# Designing a minibinder for an anaphase-promoting complex subunit

A tyrosine on a loop stands out in this otherwise leucine-rich, mostly helical site on an anaphase-promoting complex subunit from Pentapetalae plants. All structures and binding effects here are computed rather than measured, and may be mistaken.

Target: MVLEPLRQASEELELLEYNELAAEAFYLMAIVYDKLGQLDEREEAASSFRKHITAFENPEDMDASVYGML

Starting binder: SLLRNLFYSAIESAEMISGEDFSDLEDYVDEQMSKLTKKNMVKLVDKTADKVVDSIKKRIDPDNKNKDIVILLVEKFLEIIKKAAVIEANS

Backbone model:
Amino acid sequence: MVLEPLRQASEELELLEYNELAAEAFYLMAIVYDKLGQLDEREEAASSFRKHITAFENPEDMDASVYGML
Amino acid sequence: SLLRNLFYSAIESAEMISGEDFSDLEDYVDEQMSKLTKKNMVKLVDKTADKVVDSIKKRIDPDNKNKDIVILLVEKFLEIIKKAAVIEANS
């Protein structure tokens, strides 16, 4: 499956509670799927990205315009 | 392993988006990861990441319409890899 190593790595980062790195990995995954035209997979990755960003607690401390582009 | 999978992700993303073949870089990553220890982890990952990005930059067709986004994505993947290496070295 396309990007299976990235999915495995992102899940491992999630299990280790490295939420910032996991969010970055899902963000990149969404960009890759977007460039490949795989829009369902992009939305799934974007949802996972948003989940991990929320786990950072205070979203005001982040550049919301960058994350909102997903 | 986490680090190997992240390297594969960068390389496979570059291949799928550019349509160009970089599969020899996966073999290079496998060889470097077989030498990995906690003592050398940060330096070896840094060296491996630099080689991967430099190889893609040199080999990607300059007329490829996705050249700039591929290079940006690979650089972003490798930033994640370097951060992960620091965490793994200290675990």

The 91-residue binder meets the target with helix 1 (including positions 2 to 17) and helix 4 (including 69 to 88). Each variant makes two replacements in the baseline, the best binder so far.

## Variant 1

True or false: p.Asn5Tyr with p.Lys83Glu would cost the binder some binding. True, the predicted loss is large.

Binder Asn5 touches target Pro5 and hydrogen-bonds to Gln8, while binder Lys83 lies against target Leu21 and forms a salt bridge with Glu24. The variant has no reliable pose. Facing glutamate with glutamate plausibly causes repulsion, though the bulky tyrosine may also contribute.

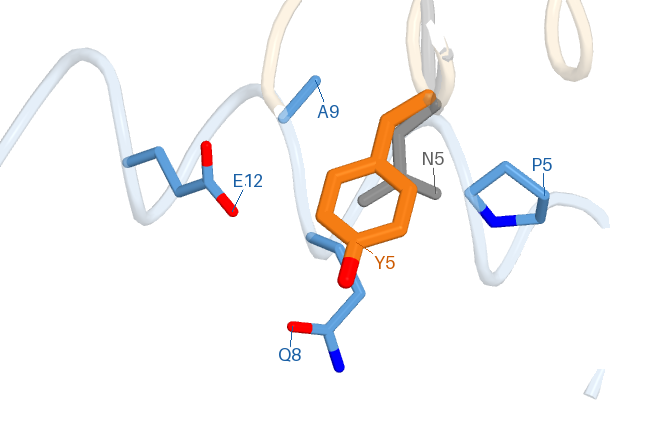
Replacement p.Asn5Tyr, with the old side chain gray, the new one orange, and target Pro5, Gln8, Ala9 and Glu12 blue. Throughout, dashed lines are the polar contacts of just the one model drawn; the discussion ignores those that don't recur across predictions.

## Variant 2

Do p.Ser9Trp and p.Ile87Phe make a stronger or weaker binder than the baseline? Weaker, the prediction says.

Tryptophan touches target Leu6 and Met29 but gives up serine's hydrogen bond to the Leu6 backbone. Phenylalanine keeps isoleucine's contacts with target Tyr18 and Leu21. Elsewhere, binder Met16 loses target Val2, and binder Phe77 loses target Leu6.

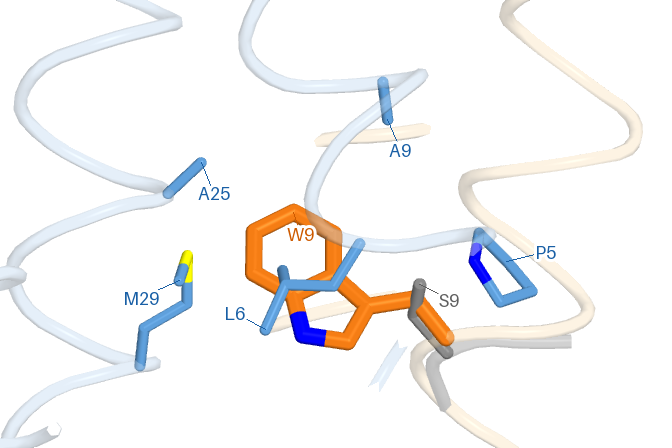
Replacement p.Ser9Trp near target Pro5, Leu6 and Met29.

## Variant 3

How would you describe the impact of p.Leu2Phe and p.Ser13Ile? Most likely very negative for predicted binding.

In the baseline, binder Leu2 nestles against target Ala9, Glu12 and Leu13, and binder Ser13 against target Val32. Both replacements add bulk, which may crowd helix 1, but no dependable complex emerges to confirm it.

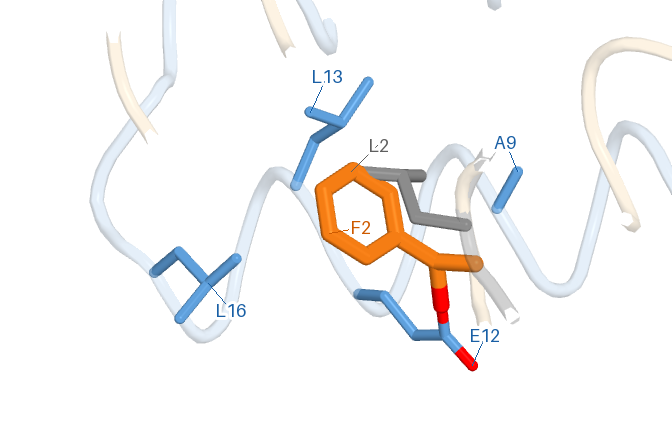
Replacement p.Leu2Phe near target Ala9, Glu12 and Leu13.

## Variant 4

True or false: p.Ile17Met with p.Phe77Lys would reduce binding. True, predicted binding falls steeply.

Binder Ile17 rests on target Val32 and Lys35, and binder Phe77 covers target Leu6, Leu28 and Val32. The variant cannot be placed confidently. A charge on that hydrophobic patch seems the likelier cause, although neither replacement is tested alone.

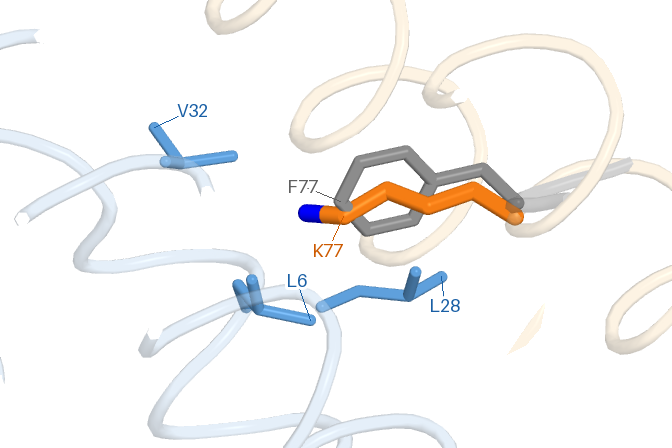
Overlay of p.Phe77Lys near target Leu6, Leu28 and Val32.

## Variant 5

Is the variant with p.Ser9Trp and p.Met16Leu stronger or weaker than the baseline? It is modelled as weaker.

Tryptophan reaches target Val2, Leu6, Met29 and Val32, again without the backbone hydrogen bond. Leucine keeps methionine's contacts with target Val2 and Leu36 but drops Leu3. Binder Phe77 loses target Leu6 in both tryptophan variants, suggesting that the large ring displaces useful packing.

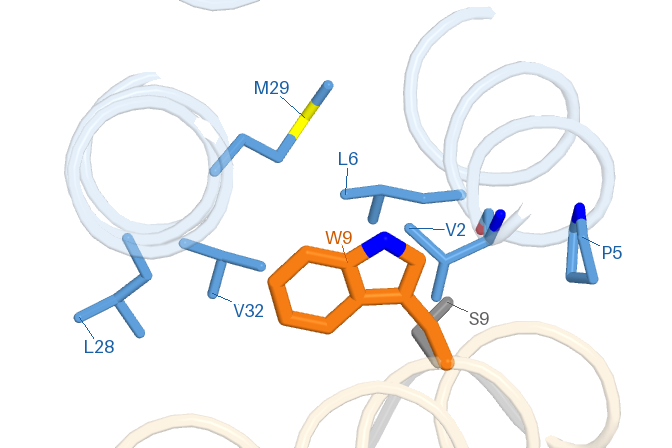
Replacement p.Ser9Trp near target Val2, Leu6, Met29 and Val32.

## Variant 6

What impact would p.Leu6Tyr and p.Leu73Arg have? A strongly negative one is predicted.

Binder Leu6 sits against target Ala9, and binder Leu73 against target Ile31. No convincing pose remains. Tyrosine may be too large beside the alanine, and arginine's charge may suit its nonpolar neighbor poorly.

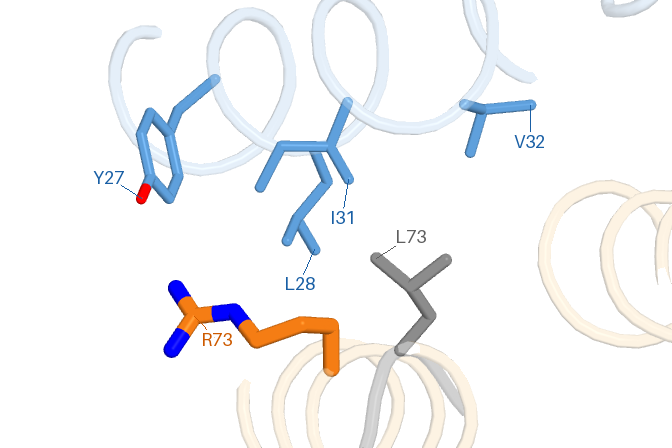
Overlay of p.Leu73Arg near target Leu28, Ile31 and Val32.

## Variant 7

True or false: p.Leu6Phe with p.Ile17Lys would sacrifice some binding. True, and the computed loss is severe.

The variant's placement is uncertain. Another ring faces target Ala9 where leucine fitted, perhaps crowding it. Lysine also replaces isoleucine's nonpolar contact with target Val32 and could repel target Lys35.

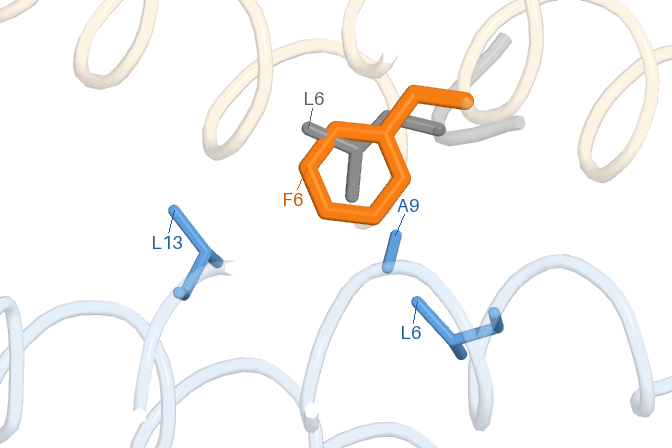
Replacement p.Leu6Phe near target Leu6, Ala9 and Leu13.

## Variant 8

Would p.Glu12Gln and p.Lys83Arg give a stronger or weaker binder? Stronger, by prediction, so this becomes the baseline.

Glutamine keeps the contact with target Pro5 while removing a negative charge near an acidic target. Arginine retains target Leu21 and Glu24 and adds a salt bridge to Glu20. Either could help. Binder Glu88 also gains a hydrogen bond to target Tyr18, and binder Met16 trades target Val2 for Met1.

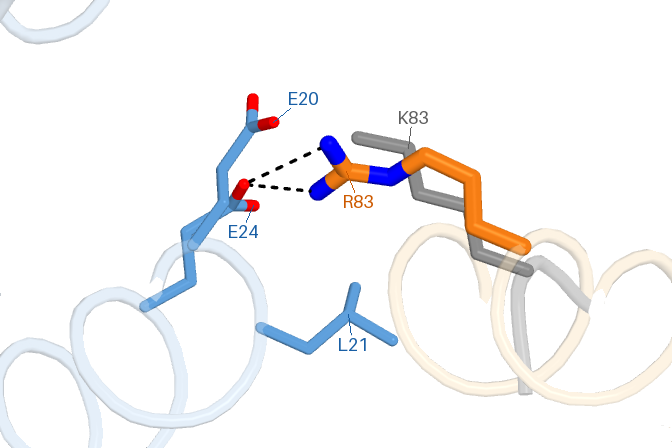
Replacement p.Lys83Arg near target Glu20, Leu21 and Glu24.

## Variant 9

How would you describe the effect of p.Leu2Phe and p.Leu73Glu? Most likely very negative, as modelled.

Binder Leu2 contacts target Ala9, Glu12 and Leu13, and binder Leu73 now touches target Ile31 and Val32. The variant finds no trustworthy pose. Phenylalanine at 2 and a charge at 73 have each accompanied an earlier large loss, so both remain suspects.

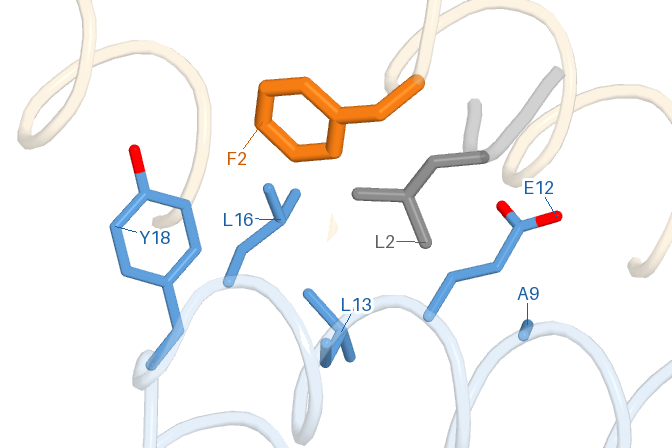
Replacement p.Leu2Phe near target Glu12, Leu13 and Tyr18.

## Variant 10

True or false: p.Met16Glu with p.Ile87Ala would cost some binding. False; it is predicted to gain binding and becomes the baseline.

Methionine's contacts with target Met1, Leu3 and Leu36 give way to glutamate's with Pro5. Alanine still touches target Tyr18, as isoleucine does. The binder shifts: its Leu2 leaves target Ala9 and gains Leu16 and Tyr18, while its Asn5 leaves target Pro5 and Gln8 to hydrogen-bond with Glu12. This reseating may explain the gain better than either side chain does.

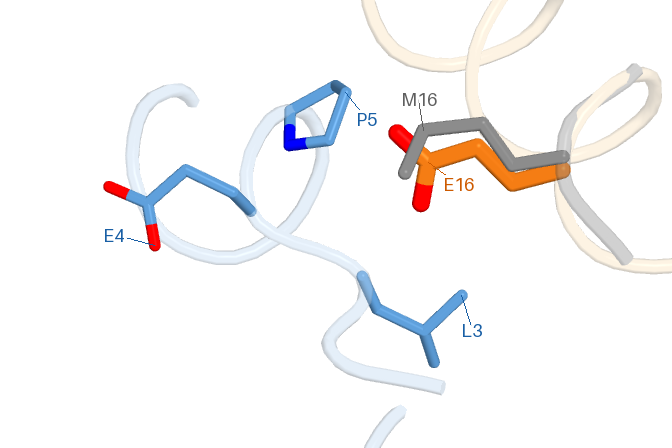
Overlay of p.Met16Glu near target Leu3, Glu4 and Pro5.

## Variant 11

Is the p.Leu6Val and p.Ile80Lys variant stronger or weaker than the baseline? Far weaker, in the model.

Binder Leu6 touches target Ala9 and Leu13, and binder Ile80 lies across target Leu21, Glu24 and Ala25. No credible pose results. Valine may fall short and is less suited to a helix, while lysine may bury its charge despite the nearby glutamate.

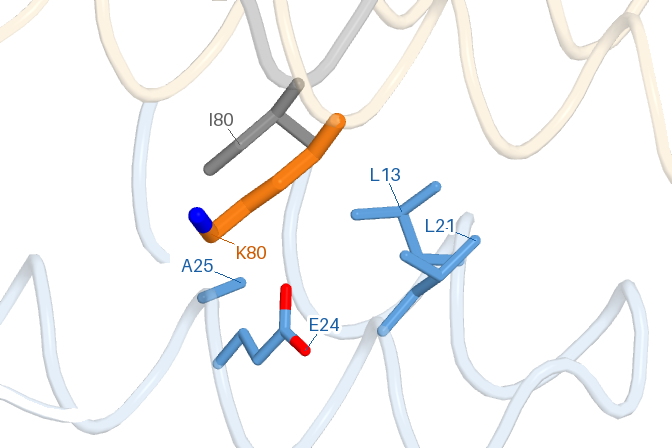
Replacement p.Ile80Lys near target Leu21, Glu24 and Ala25.

## Variant 12

What would p.Phe77Leu and p.Ile80Phe do to binding? The expected impact is strongly negative.

At 77, leucine keeps target Leu28 but loses Leu6 and Ala9. At 80, phenylalanine leaves target Glu24, keeps Leu21 and Ala25, and adds Leu6, Ala9, Leu13 and Leu28. The binder moves, and its Leu2 slips from target Glu12, Leu16 and Tyr18 toward Pro5 and Ala9. The extra packing apparently cannot make up for this rearrangement.

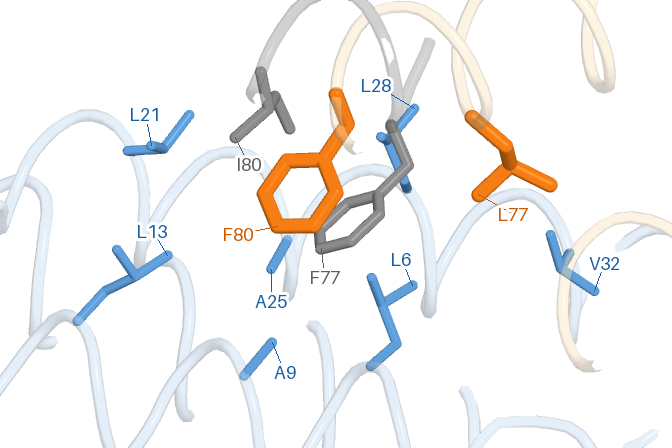
Replacements p.Ile80Phe and p.Phe77Leu near target Leu6, Leu13, Leu21 and Leu28.

## Variant 13

True or false: p.Leu2Asp with p.Ile69Phe would weaken binding. True, much of the predicted binding is lost.

Binder Leu2 sits among target Glu12, Leu13, Leu16 and Tyr18, and binder Ile69 meets target Val32, Lys35 and Leu36. The complex becomes uncertain. Aspartate probably forfeits hydrophobic packing and repels the glutamate, while the new ring may add crowding.

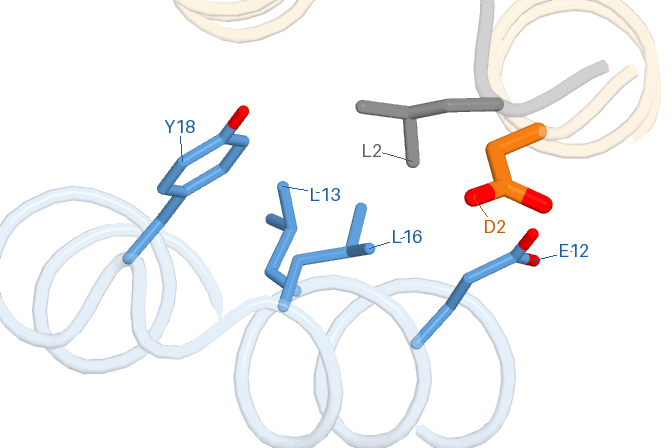
Replacement p.Leu2Asp near target Glu12, Leu13, Leu16 and Tyr18.

## Variant 14

Do p.Leu73Met and p.Arg83Tyr make the binder stronger or weaker? Neither; it is predicted to be about on par, and the baseline stays.

Methionine keeps target Val32 but loses Leu6. Tyrosine retains target Leu21 while giving up the salt bridges to Glu20 and Glu24. Those bridges therefore seem dispensable, unless methionine compensates.

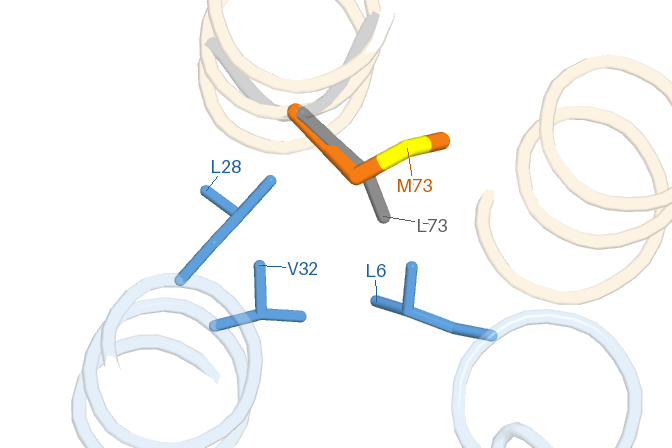
Replacement p.Leu73Met near target Leu6, Leu28 and Val32.

## Variant 15

How would you describe the impact of p.Ser13Val and p.Glu88His? Very negative, according to the prediction.

Serine only grazes target Leu3, Pro5 and Leu6, whereas valine presses on Val32. Histidine preserves glutamate's hydrogen bond to target Tyr18 but not its packing. Binder Leu2 loses target Leu16, Asn5 loses its bond to target Glu12, and binder Leu6 loses target Leu13. New contacts with target Pro5 and Ala9 suggest that helix 1 drifts toward its earlier seating.

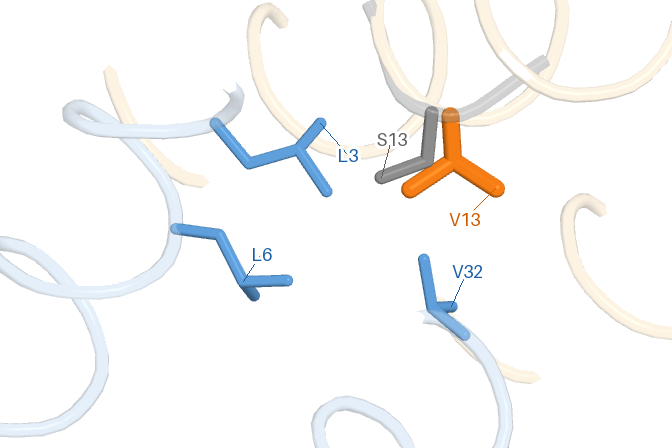
Overlay of p.Ser13Val near target Leu3, Leu6 and Val32.

## Variant 16

True or false: p.Leu6Met with p.Arg83Lys would cost some binding. False; predicted binding improves, and both replacements are kept.

Methionine retains target Leu13 but drops Ala9. Lysine keeps target Leu21 and the Glu24 salt bridge, losing Glu20. Binder Ile17 also loses target Met1. These contacts do not explain the gain.

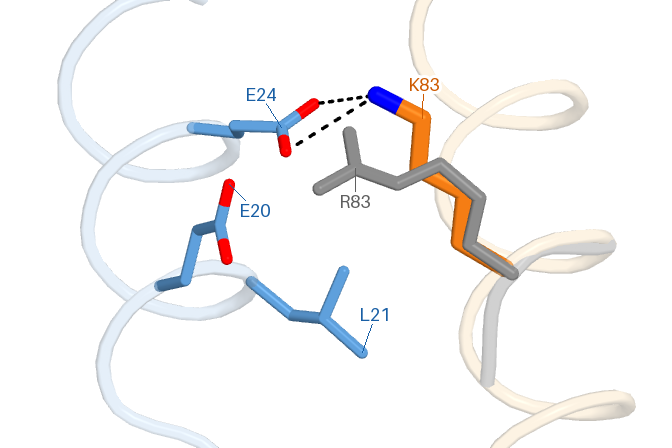
Replacement p.Arg83Lys near target Glu20, Leu21 and Glu24.

## What the target wants

Variant 16 is best overall, with a confidently modelled interface and far better predicted binding than the start. It carries p.Leu6Met, p.Glu12Gln, p.Met16Glu and p.Ile87Ala, with lysine restored at 83.

Final binder: SLLRNMFYSAIQSAEEISGEDFSDLEDYVDEQMSKLTKKNMVKLVDKTADKVVDSIKKRIDPDNKNKDIVILLVEKFLEIIKKAAVAEANS

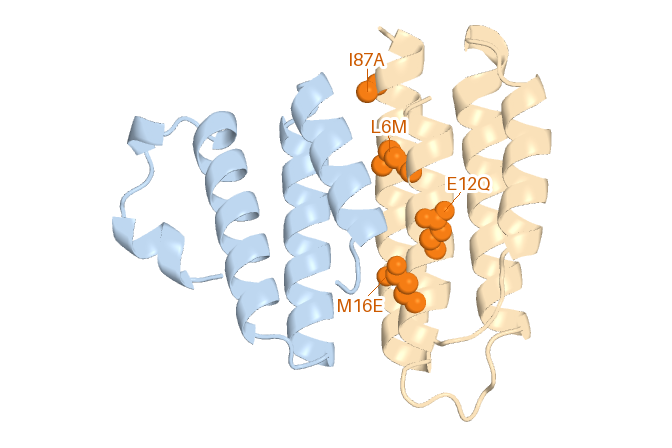
The final complex, with the target pale blue, the binder pale orange and side chains differing from the start as orange spheres.

Because replacements come in pairs, single-position preferences are inferences. The predictions favor a hydrophobic core on the binder: Leu2 against target Leu13, Leu16 and Tyr18; methionine or leucine at 6 and 73; Phe77 over target Leu6 and Leu28; Ile80 over target Leu21 and Ala25; and Ile17 and Ile69 by target Leu36.

Around that core, they favor small serines at 9 and 13, alanine at 87 and glutamine at 12. Binder Asn5 and Glu88 hydrogen-bond to target Glu12 and Tyr18, while binder Ser9 and Glu16 bond to the target backbone at Pro5 and Leu3. Position 83 covers target Leu21 and accepts lysine, arginine or tyrosine.

The predictions disfavor charges at binder positions 2, 17, 73, 77 and 80, glutamate at 83, aromatic rings at 2, 6, 9 and 80, and branched side chains at 13.